Redesigning a nanobody against archaeal translation initiation factor 1A

Sequence of the target, archaeal translation initiation factor 1A: MDQDDEETTIEMKTRTEKGEEEVIRVKLPDRKKGEMFAVVDQALGGARMRVICQDGKVRLGRVKGKYKKRMWIRVGDLLIVQPWEFQDEKCDIIYRYTNTQAMNLKRRGFLPTHLASLL

Starting nanobody, numbered sequentially rather than by an antibody scheme: EVQLVESGGGLVQPGGSLTLSCAASGSTFGIRLMAWYRQAPGKKRELVAGISSESKTTYMDSVKGRFTISRDNAKNSVYLQMNSLRAEDTAVYYCAALQKFPSGDLKTYWGQGTLVTVSS

Backbone model:
């Protein structure tokens, strides 16, 4: 993986409806920005939810206003989150994985045990 | 409903050992992860160790090599063996169970906590 990319992604293989192999890019958390994986534990309403994070902490996550209509987040979804710098108990939700993407990340060993076991 | 009962906390000198126990009861089908979290005064609750239903384990870096999580499936219990204890391990330790339902919903259950004090 090239460490110089601004956005870290991986390629994964999937099949089209015609049976042909397709390679797509899947976003990974940018550790330089403090991003990490998380799983939704509880919906709290108002685009807020409790998330179990890769670093082992439980945080209050929020979907930024510009993304509310574009992100349909449910309990059990795998996310990328970014903790707030001076309120580490809170985080922004940056990205939501589809189930196919989440299971691929699990199978390829990208998730810590405490997140992988919840998918 | 899942109920969690912790035991085994206490006062111990640095370098000492304790074993924490957590028994789960109630509707325990679908528990995917049993874990120990801890919370020190003025700090946030954080994962210490976890064990999945497939017996895969995870540990926070500062406890690797000193703490061991294990489970007894027949008793629906998990244990945390804590060796080489240090003052920074002083905290209330909470057992957690994370249950997944066929609907895809996830629910977390917490015990009441057991105090571990490591004091020189």
């Amino acid at each position: 993986m090239d460490q110089d990319d601004e956005e870290t992604t991986i390629e994964m293989k999937t099949r089209t409806e015609k049976g042909e192999e397709e390679v797509i890019r899947v976003k990974l958390p940018d550790r330089k920005k403090g991003e990490m994986f998380a799983v939704v534990d509880q919906a709290l309403g108002g685009a807020r939810m409790r998330v179990i994070c890769q670093d082992g902490k439980v945080r209050l996550g929020r979907v930024k206003g510009k993304y509310k209509k574009r992100m349909w987040i449910r309990v059990g979804d795998l996310l990328i989150v970014q903790p707030w710098e001076f309120q580490d108990e809170k985080c922004d939700i940056i990205y939501r994985y589809t189930n196919t993407q989440a299971m691929n990340l699990k199978r390829r060993g990208f998730l810590p045990t405490h997140l992988a076991s919840l998918l | 409903e899942v109920q969690l009962v912790e035991s085994g906390g206490g006062l111990v000198q640095p370098g000492g050992s304790l074993t924490l126990s957590c028994a789960a009861s109630g509707s325990t089908f679908g528990i995917r992860l049993m874990a120990w979290y801890r919370q020190a005064p003025g700090k946030k609750r954080e994962l210490v160790a976890g064990i999945s239903s497939e017996s895969k384990t995870t540990y926070m870096d500062s406890v690797k090599g000193r703490f061991t999580i294990s489970r007894d499936n027949a008793k629906n219990s998990v244990y945390l063996q804590m060796n080489s204890l240090r003052a920074e391990d002083t905290a209330v330790y909470y057992c957690a169970a994370l249950q997944k339902f066929p609907s895809g919903d996830l629910k977390t259950y917490w015990g009441q906590g057991t105090l571990v004090t490591v004091s020189s």

All structures, and every gain, loss or retention of binding, were computed rather than measured.

1. The first candidate changed binder threonine 58 to glutamate, in CDR2, and the edit was predicted to stabilize binding. Thr58 had simply rested against target Thr113. Glu58 lay against target Pro112, Thr113 and His114, hydrogen bonding to the backbone of the latter two and to the histidine side chain. A carboxylate suits the exposed backbone amides at the start of a helix, which probably explained the gain. This candidate became the parent, the base for further edits.

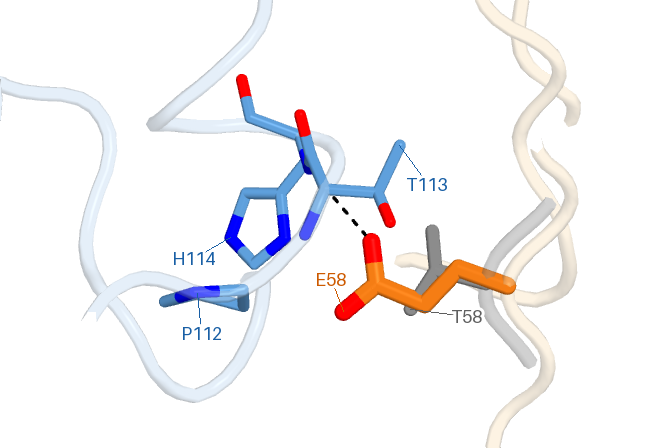
Threonine 58 (gray) to glutamate (orange), with target Pro112, Thr113 and His114 in blue. Throughout, dashed lines are the polar contacts of just the one model drawn; the text goes by what most predictions agree on, which may be fewer bonds.

2. With leucine 33 to tyrosine in CDR1, glutamate 58 to leucine and lysine 107 to histidine in CDR3, the complex was expected to form far less readily. The binder could not be placed reliably on the target. Leucine cannot make the hydrogen bonds of Glu58, a plausible cause, although the edits were not separated. The parent was kept.

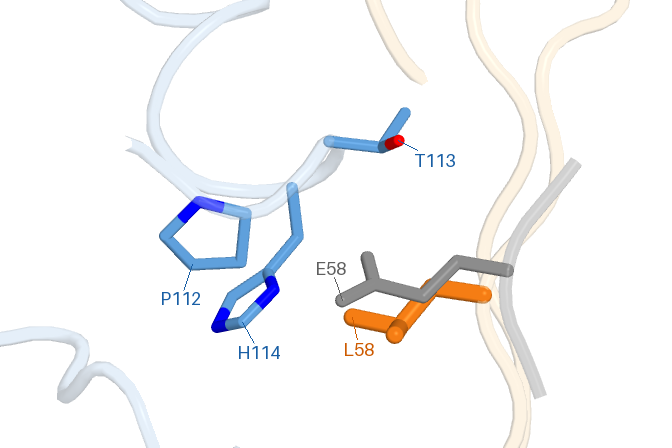
Glutamate 58 to leucine, with target Pro112, Thr113 and His114.

3. Carrying leucine 33 to phenylalanine, the candidate was predicted to bind more strongly than the parent. Leu33 had touched target His114 and Ser117, whereas Phe33 met Thr113 and His114, perhaps offering this helix a broader surface. Among other shifts, binder Tyr37 gained a hydrogen bond to the backbone of target Gly56 while binder Leu47 lost its own, so the benefit may not have been purely local. The edit was carried forward.

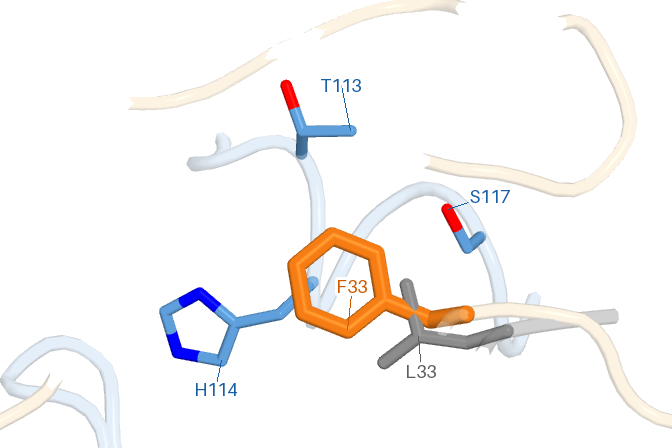
Leucine 33 to phenylalanine, with target Thr113, His114 and Ser117.

4. Lysine 107 to arginine gave a binder modelled as roughly on par with the parent. Both side chains only grazed target Asp41, so exchanging one positive group for another apparently changed little. The edit was not retained.

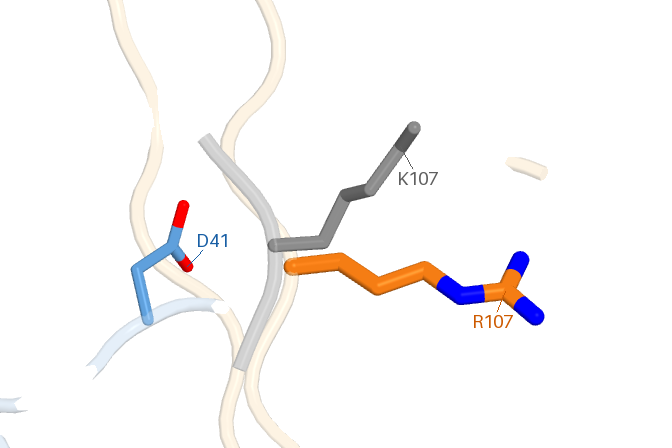
Lysine 107 to arginine, with target Asp41.

5. Serine 52 to aspartate and serine 55 to aspartate in CDR2, with leucine 98 to phenylalanine in CDR3, were together predicted to stabilize binding greatly. In the parent, Leu98 had contacted target Leu118; Phe98 reached both Ile52 and Leu118, and binder Phe33 now met that leucine too. Binder position 52 stayed at the margin of target Thr113 and Ser117, and position 55 had no lasting contact before or after. A fuller hydrophobic cluster was a reasonable explanation, but the aspartates could also have contributed. All three edits passed into the new parent.

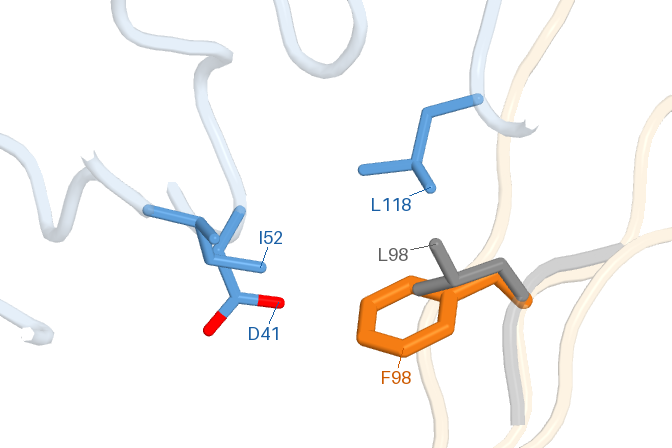
Leucine 98 to phenylalanine in an overlay of the two designs, with target Asp41, Ile52 and Leu118.

6. After arginine 32 to asparagine in CDR1, the complex was expected to form about as readily as before. Arg32 had hydrogen bonded to the backbone of target Leu119 but sat near the positive charge of target Lys106. Asn32 merely brushed target Ser117. Losing the bond and relieving the repulsion may have cancelled out, and the parent was kept.

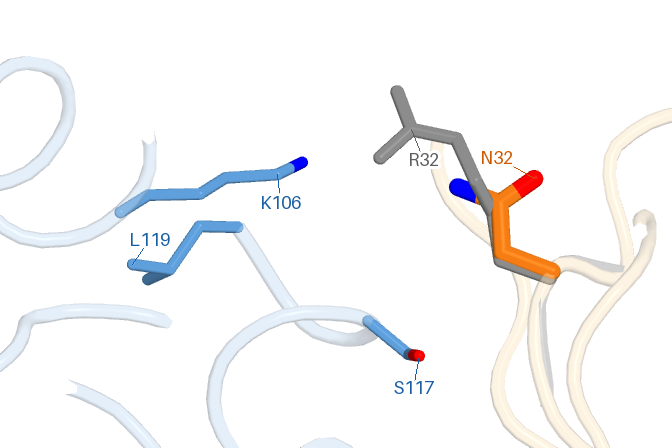
Arginine 32 to asparagine, with target Lys106, Ser117 and Leu119.

7. Carrying phenylalanine 33 to leucine, lysine 56 to arginine in CDR2 and phenylalanine 98 to lysine, the candidate was predicted to be a much weaker binder. No dependable arrangement of the complex emerged. Lys56 had been peripheral, but both rings had lain against target Leu118. Removing them and introducing a charge there probably disrupted the hydrophobic cluster, though no single edit could be blamed. None was kept.

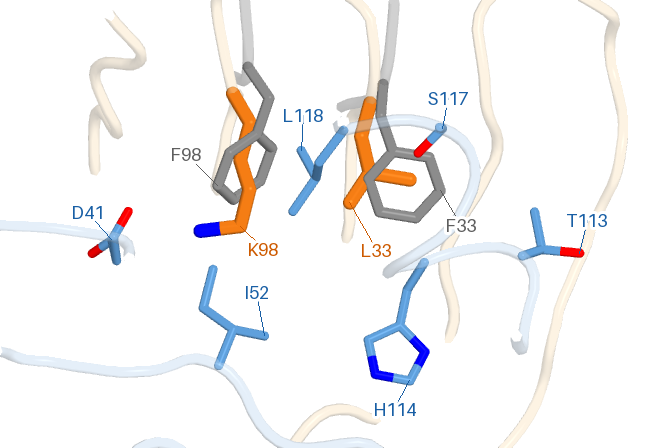
Phenylalanine 33 to leucine and phenylalanine 98 to lysine, with target Asp41, Ile52, Thr113, His114, Ser117 and Leu118.

8. Phenylalanine 33 to glutamine, lysine 56 to glutamine and lysine 100 to valine in CDR3 gave a binder computed to be far poorer than the parent. Its position on the target was uncertain, leaving only the old contacts as clues. Phe33 had covered target His114, Ser117 and Leu118, and Lys100 had hydrogen bonded to the backbone of that leucine. Losing either interaction might have mattered, and the candidate was dropped.

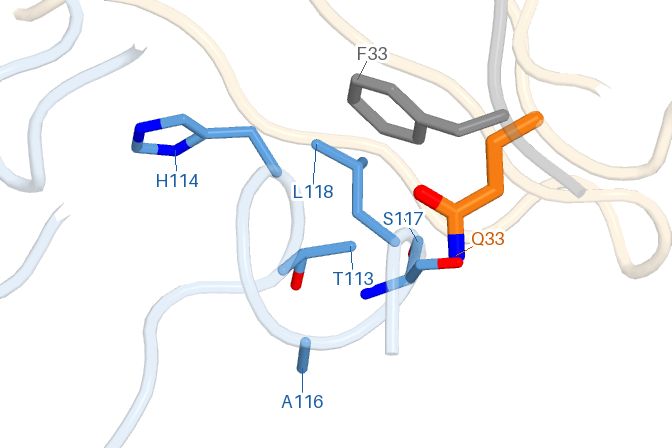
Phenylalanine 33 to glutamine in an overlay of the two designs, with target Thr113, His114, Ala116, Ser117 and Leu118.

9. For phenylalanine 98 to isoleucine, the prediction was a large destabilization of binding. Ile98 still touched target Leu118 but no longer reached Ile52, and binder Phe33 also lost contact with that leucine. Hydrophobicity alone seemed insufficient without the reach to span both target residues. The parent kept Phe98.

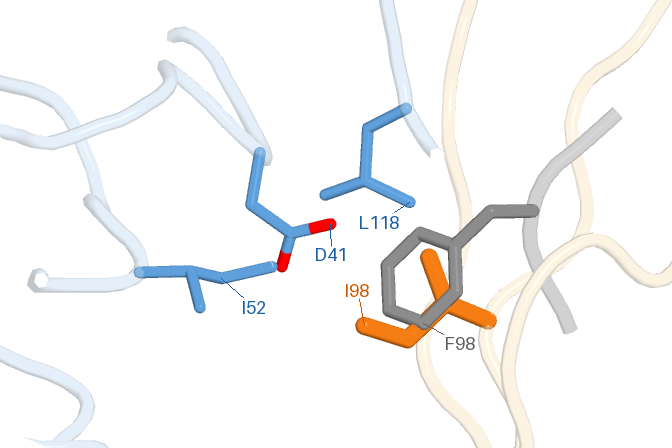
Phenylalanine 98 to isoleucine, with target Asp41, Ile52 and Leu118.

10. With leucine 106 to glutamate in CDR3, the complex was expected to form much less readily. Leu106 had nestled against target Val75, Gly76 and Leu118, whereas the candidate had no trustworthy bound structure. This nonpolar patch probably offered a carboxylate nothing in return for the water it would have to shed. The edit was discarded.

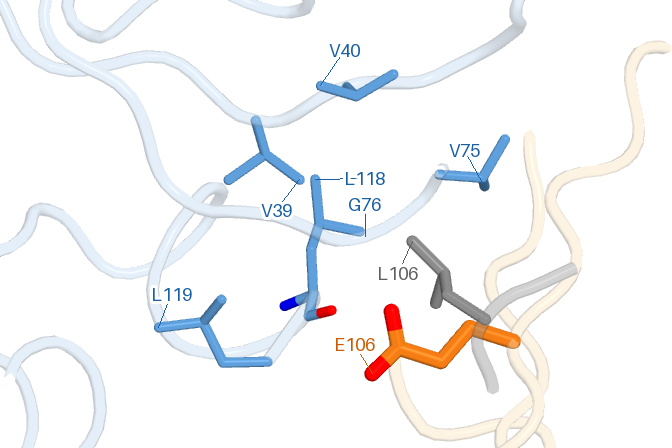
Leucine 106 to glutamate, with target Val39, Val40, Val75, Gly76, Leu118 and Leu119.

11. Carrying threonine 108 to arginine in CDR3, the candidate was predicted to bind far more weakly than the parent. Thr108 had hydrogen bonded to both the backbone and side chain of target Asp41. Arg108 instead formed a salt bridge with that aspartate and a hydrogen bond to target Gln42, but also approached target Arg50. Charge repulsion, the lost backbone bond and reduced packing elsewhere apparently outweighed the new interactions. The parent stood.

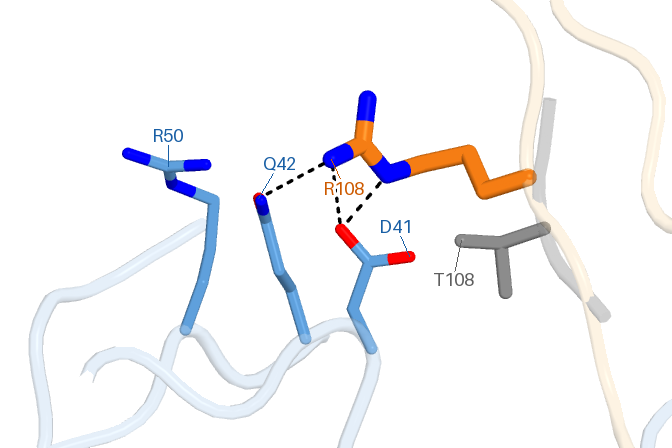
Threonine 108 to arginine, with target Asp41, Gln42 and Arg50.

12. Glutamate 58 to tryptophan yielded a much poorer binder in the prediction. Trp58 leaned on target His114 but made none of the glutamate's hydrogen bonds to Thr113 and His114. Binder Thr108 also lost its bond to the backbone of target Asp41. Bulk seemed no substitute for a well-placed hydrogen bond acceptor, and Glu58 stayed.

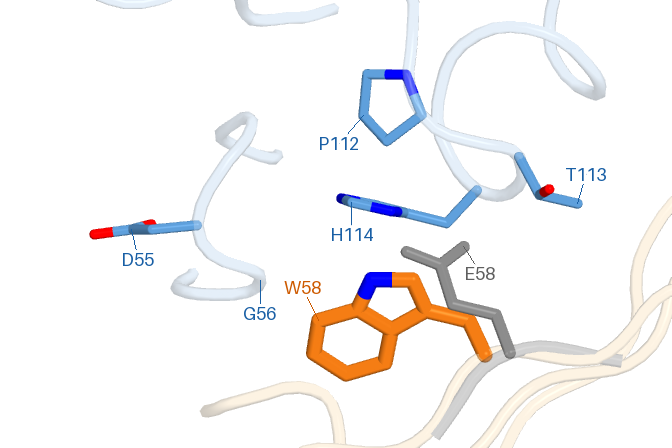
Glutamate 58 to tryptophan, with target Asp55, Gly56, Pro112, Thr113 and His114.

13. Phenylalanine 33 to threonine, aspartate 52 to glutamate and phenylalanine 98 to tyrosine were jointly computed to be strongly destabilizing for binding. No reliable binding geometry was found. Asp52 had scarcely met the target, so likelier causes were the loss of a ring beside target His114 or the arrival of a hydroxyl near target Ile52 and Leu118. These possibilities could not be distinguished, and the parent was kept.

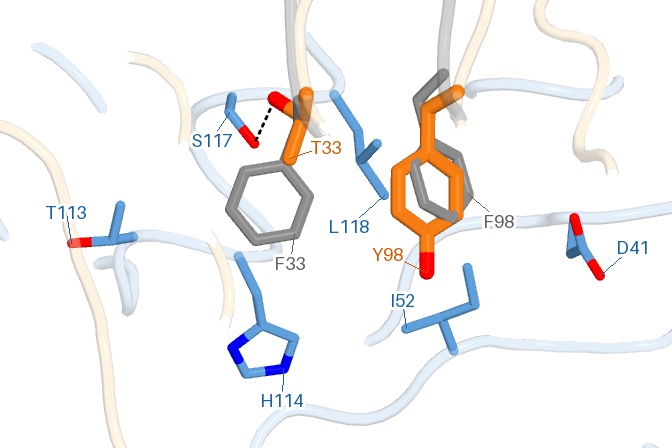
Phenylalanine 33 to threonine and phenylalanine 98 to tyrosine, with target Asp41, Ile52, Thr113, His114, Ser117 and Leu118.

14. After leucine 106 to valine, the complex was expected to assemble far less readily. Val106 kept contact with target Val75 and Leu118 but not Gly76. Binder Phe33 also parted from target Leu118, and binder Thr108 lost its bond to the backbone of target Asp41. As glutamate had also fared badly here, the site appeared to need both the length and the nonpolar character of leucine. The edit was not adopted.

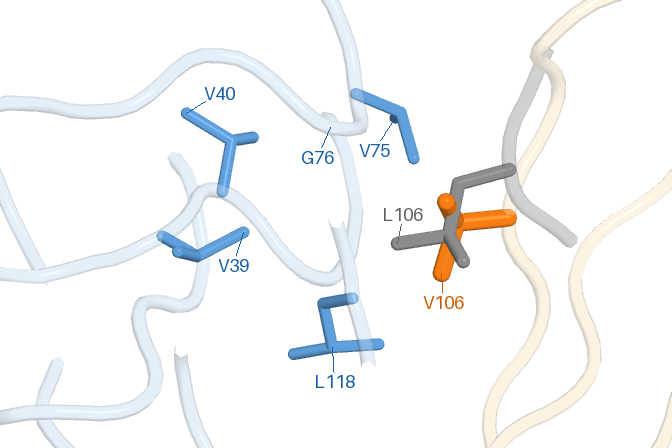
Leucine 106 to valine, with target Val39, Val40, Val75, Gly76 and Leu118.

15. Carrying aspartate 55 to serine, glutamate 58 to tyrosine and phenylalanine 101 to leucine in CDR3, the candidate was modelled as a far weaker binder. Positions 55 and 101 made no persistent target contact in either design. Tyr58 touched target His114 without the glutamate's hydrogen bonds, and binder Lys100 lost its bond to the backbone of target Leu118. Suspicion fell on position 58, although this candidate did not isolate it. The parent remained.

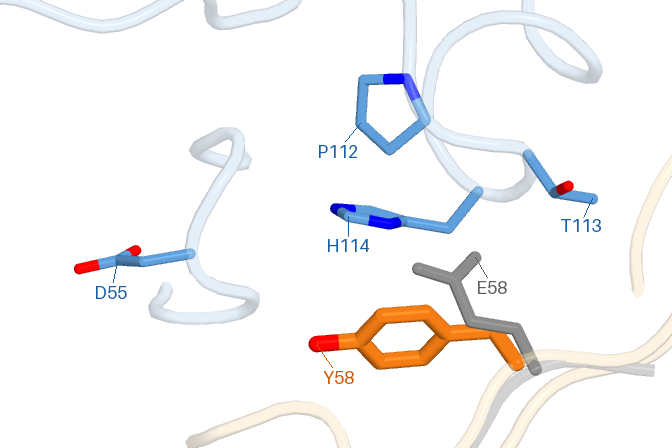
Glutamate 58 to tyrosine, with target Asp55, Pro112, Thr113 and His114.

16. Phenylalanine 98 to valine produced a binder predicted to be much poorer than the parent. Like isoleucine, valine retained target Leu118 but missed Ile52, and binder Phe33 again lost touch with that leucine. The repeated pattern suggested that short, branched side chains could not fill this space. The edit was dropped.

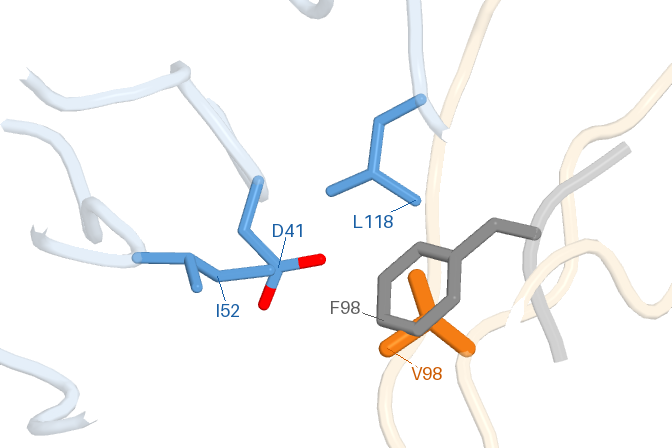
Phenylalanine 98 to valine, with target Asp41, Ile52 and Leu118.

17. For glutamate 58 to tyrosine alone, the computed verdict was a large destabilization of binding. The hydrogen bonds to target Thr113 and His114 gave way to a glancing contact with Thr113, and binder Leu106 separated from target Leu118. This edit was therefore damaging without its companions from candidate 15, probably because a phenol could not stand in for the carboxylate. Glu58 was retained.

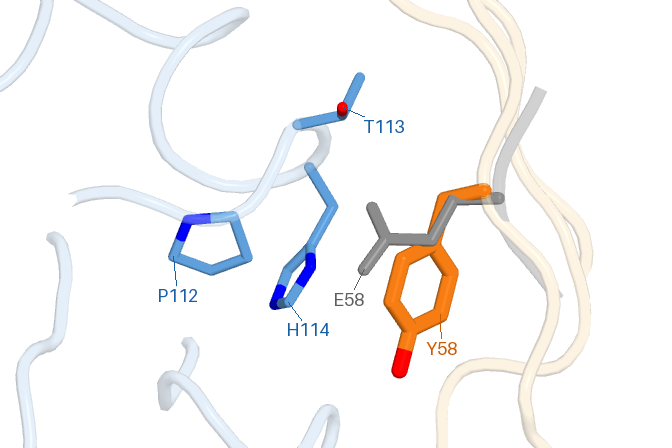
Glutamate 58 to tyrosine, with target Pro112, Thr113 and His114.

18. With lysine 100 to serine, the complex was expected to form less readily. Lys100 had hydrogen bonded to the backbone of target Leu118 and lain against Leu119, while Ser100 only skimmed target Ser117 and Leu118. Serine was presumably too short to engage this end of the target chain. The parent was kept.

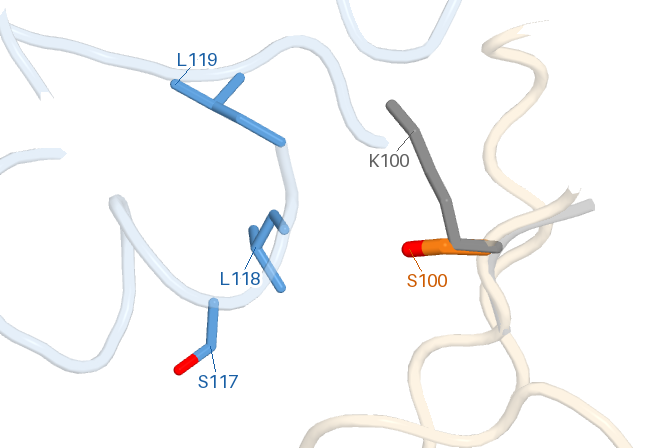
Lysine 100 to serine, with target Ser117, Leu118 and Leu119.

The best design overall was candidate 5, which had a confidently modelled interface and was predicted to bind far better than the starting nanobody. It carried leucine 33 to phenylalanine, serine 52 to aspartate, serine 55 to aspartate, threonine 58 to glutamate and leucine 98 to phenylalanine.

Final sequence: EVQLVESGGGLVQPGGSLTLSCAASGSTFGIRFMAWYRQAPGKKRELVAGIDSEDKTEYMDSVKGRFTISRDNAKNSVYLQMNSLRAEDTAVYYCAAFQKFPSGDLKTYWGQGTLVTVSS

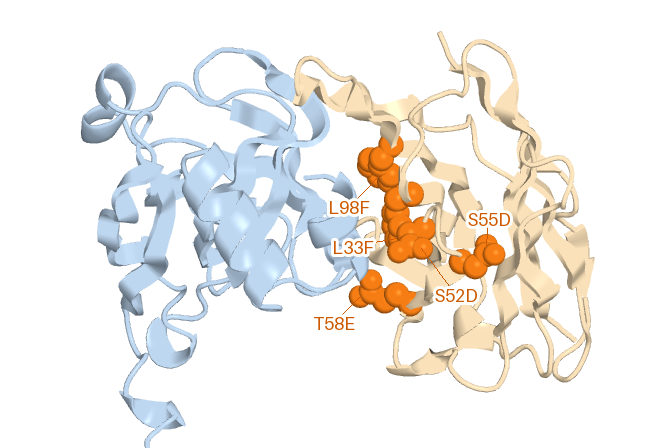
The whole final complex, with the target pale blue, the binder pale orange and side chains that differ from the start as orange spheres.

Against this target, the predictions favored a hydrophobic cluster around target Leu118. The binder supplied it with phenylalanine at 33, phenylalanine at 98 to reach target Ile52, and leucine at 106 to cover target Val75 and Gly76. They also favored polar anchors around that cluster: glutamate at 58 for target Thr113 and His114, threonine at 108 for target Asp41, and lysine at 100 for the backbone of target Leu118. Binder positions 32 and 107 tolerated the single edits tried, and the value of the aspartates at 52 and 55 was never isolated. Framework contacts along target Gly56 to Val58 belonged to the modelled interface but were not tested by any edit.

The predictions disfavored shorter, branched side chains at binder positions 98 and 106, a negative charge at 106, aromatic rings at 58 and serine at 100. They also disfavored arginine at 108, where a new salt bridge came with a like charge beside target Arg50.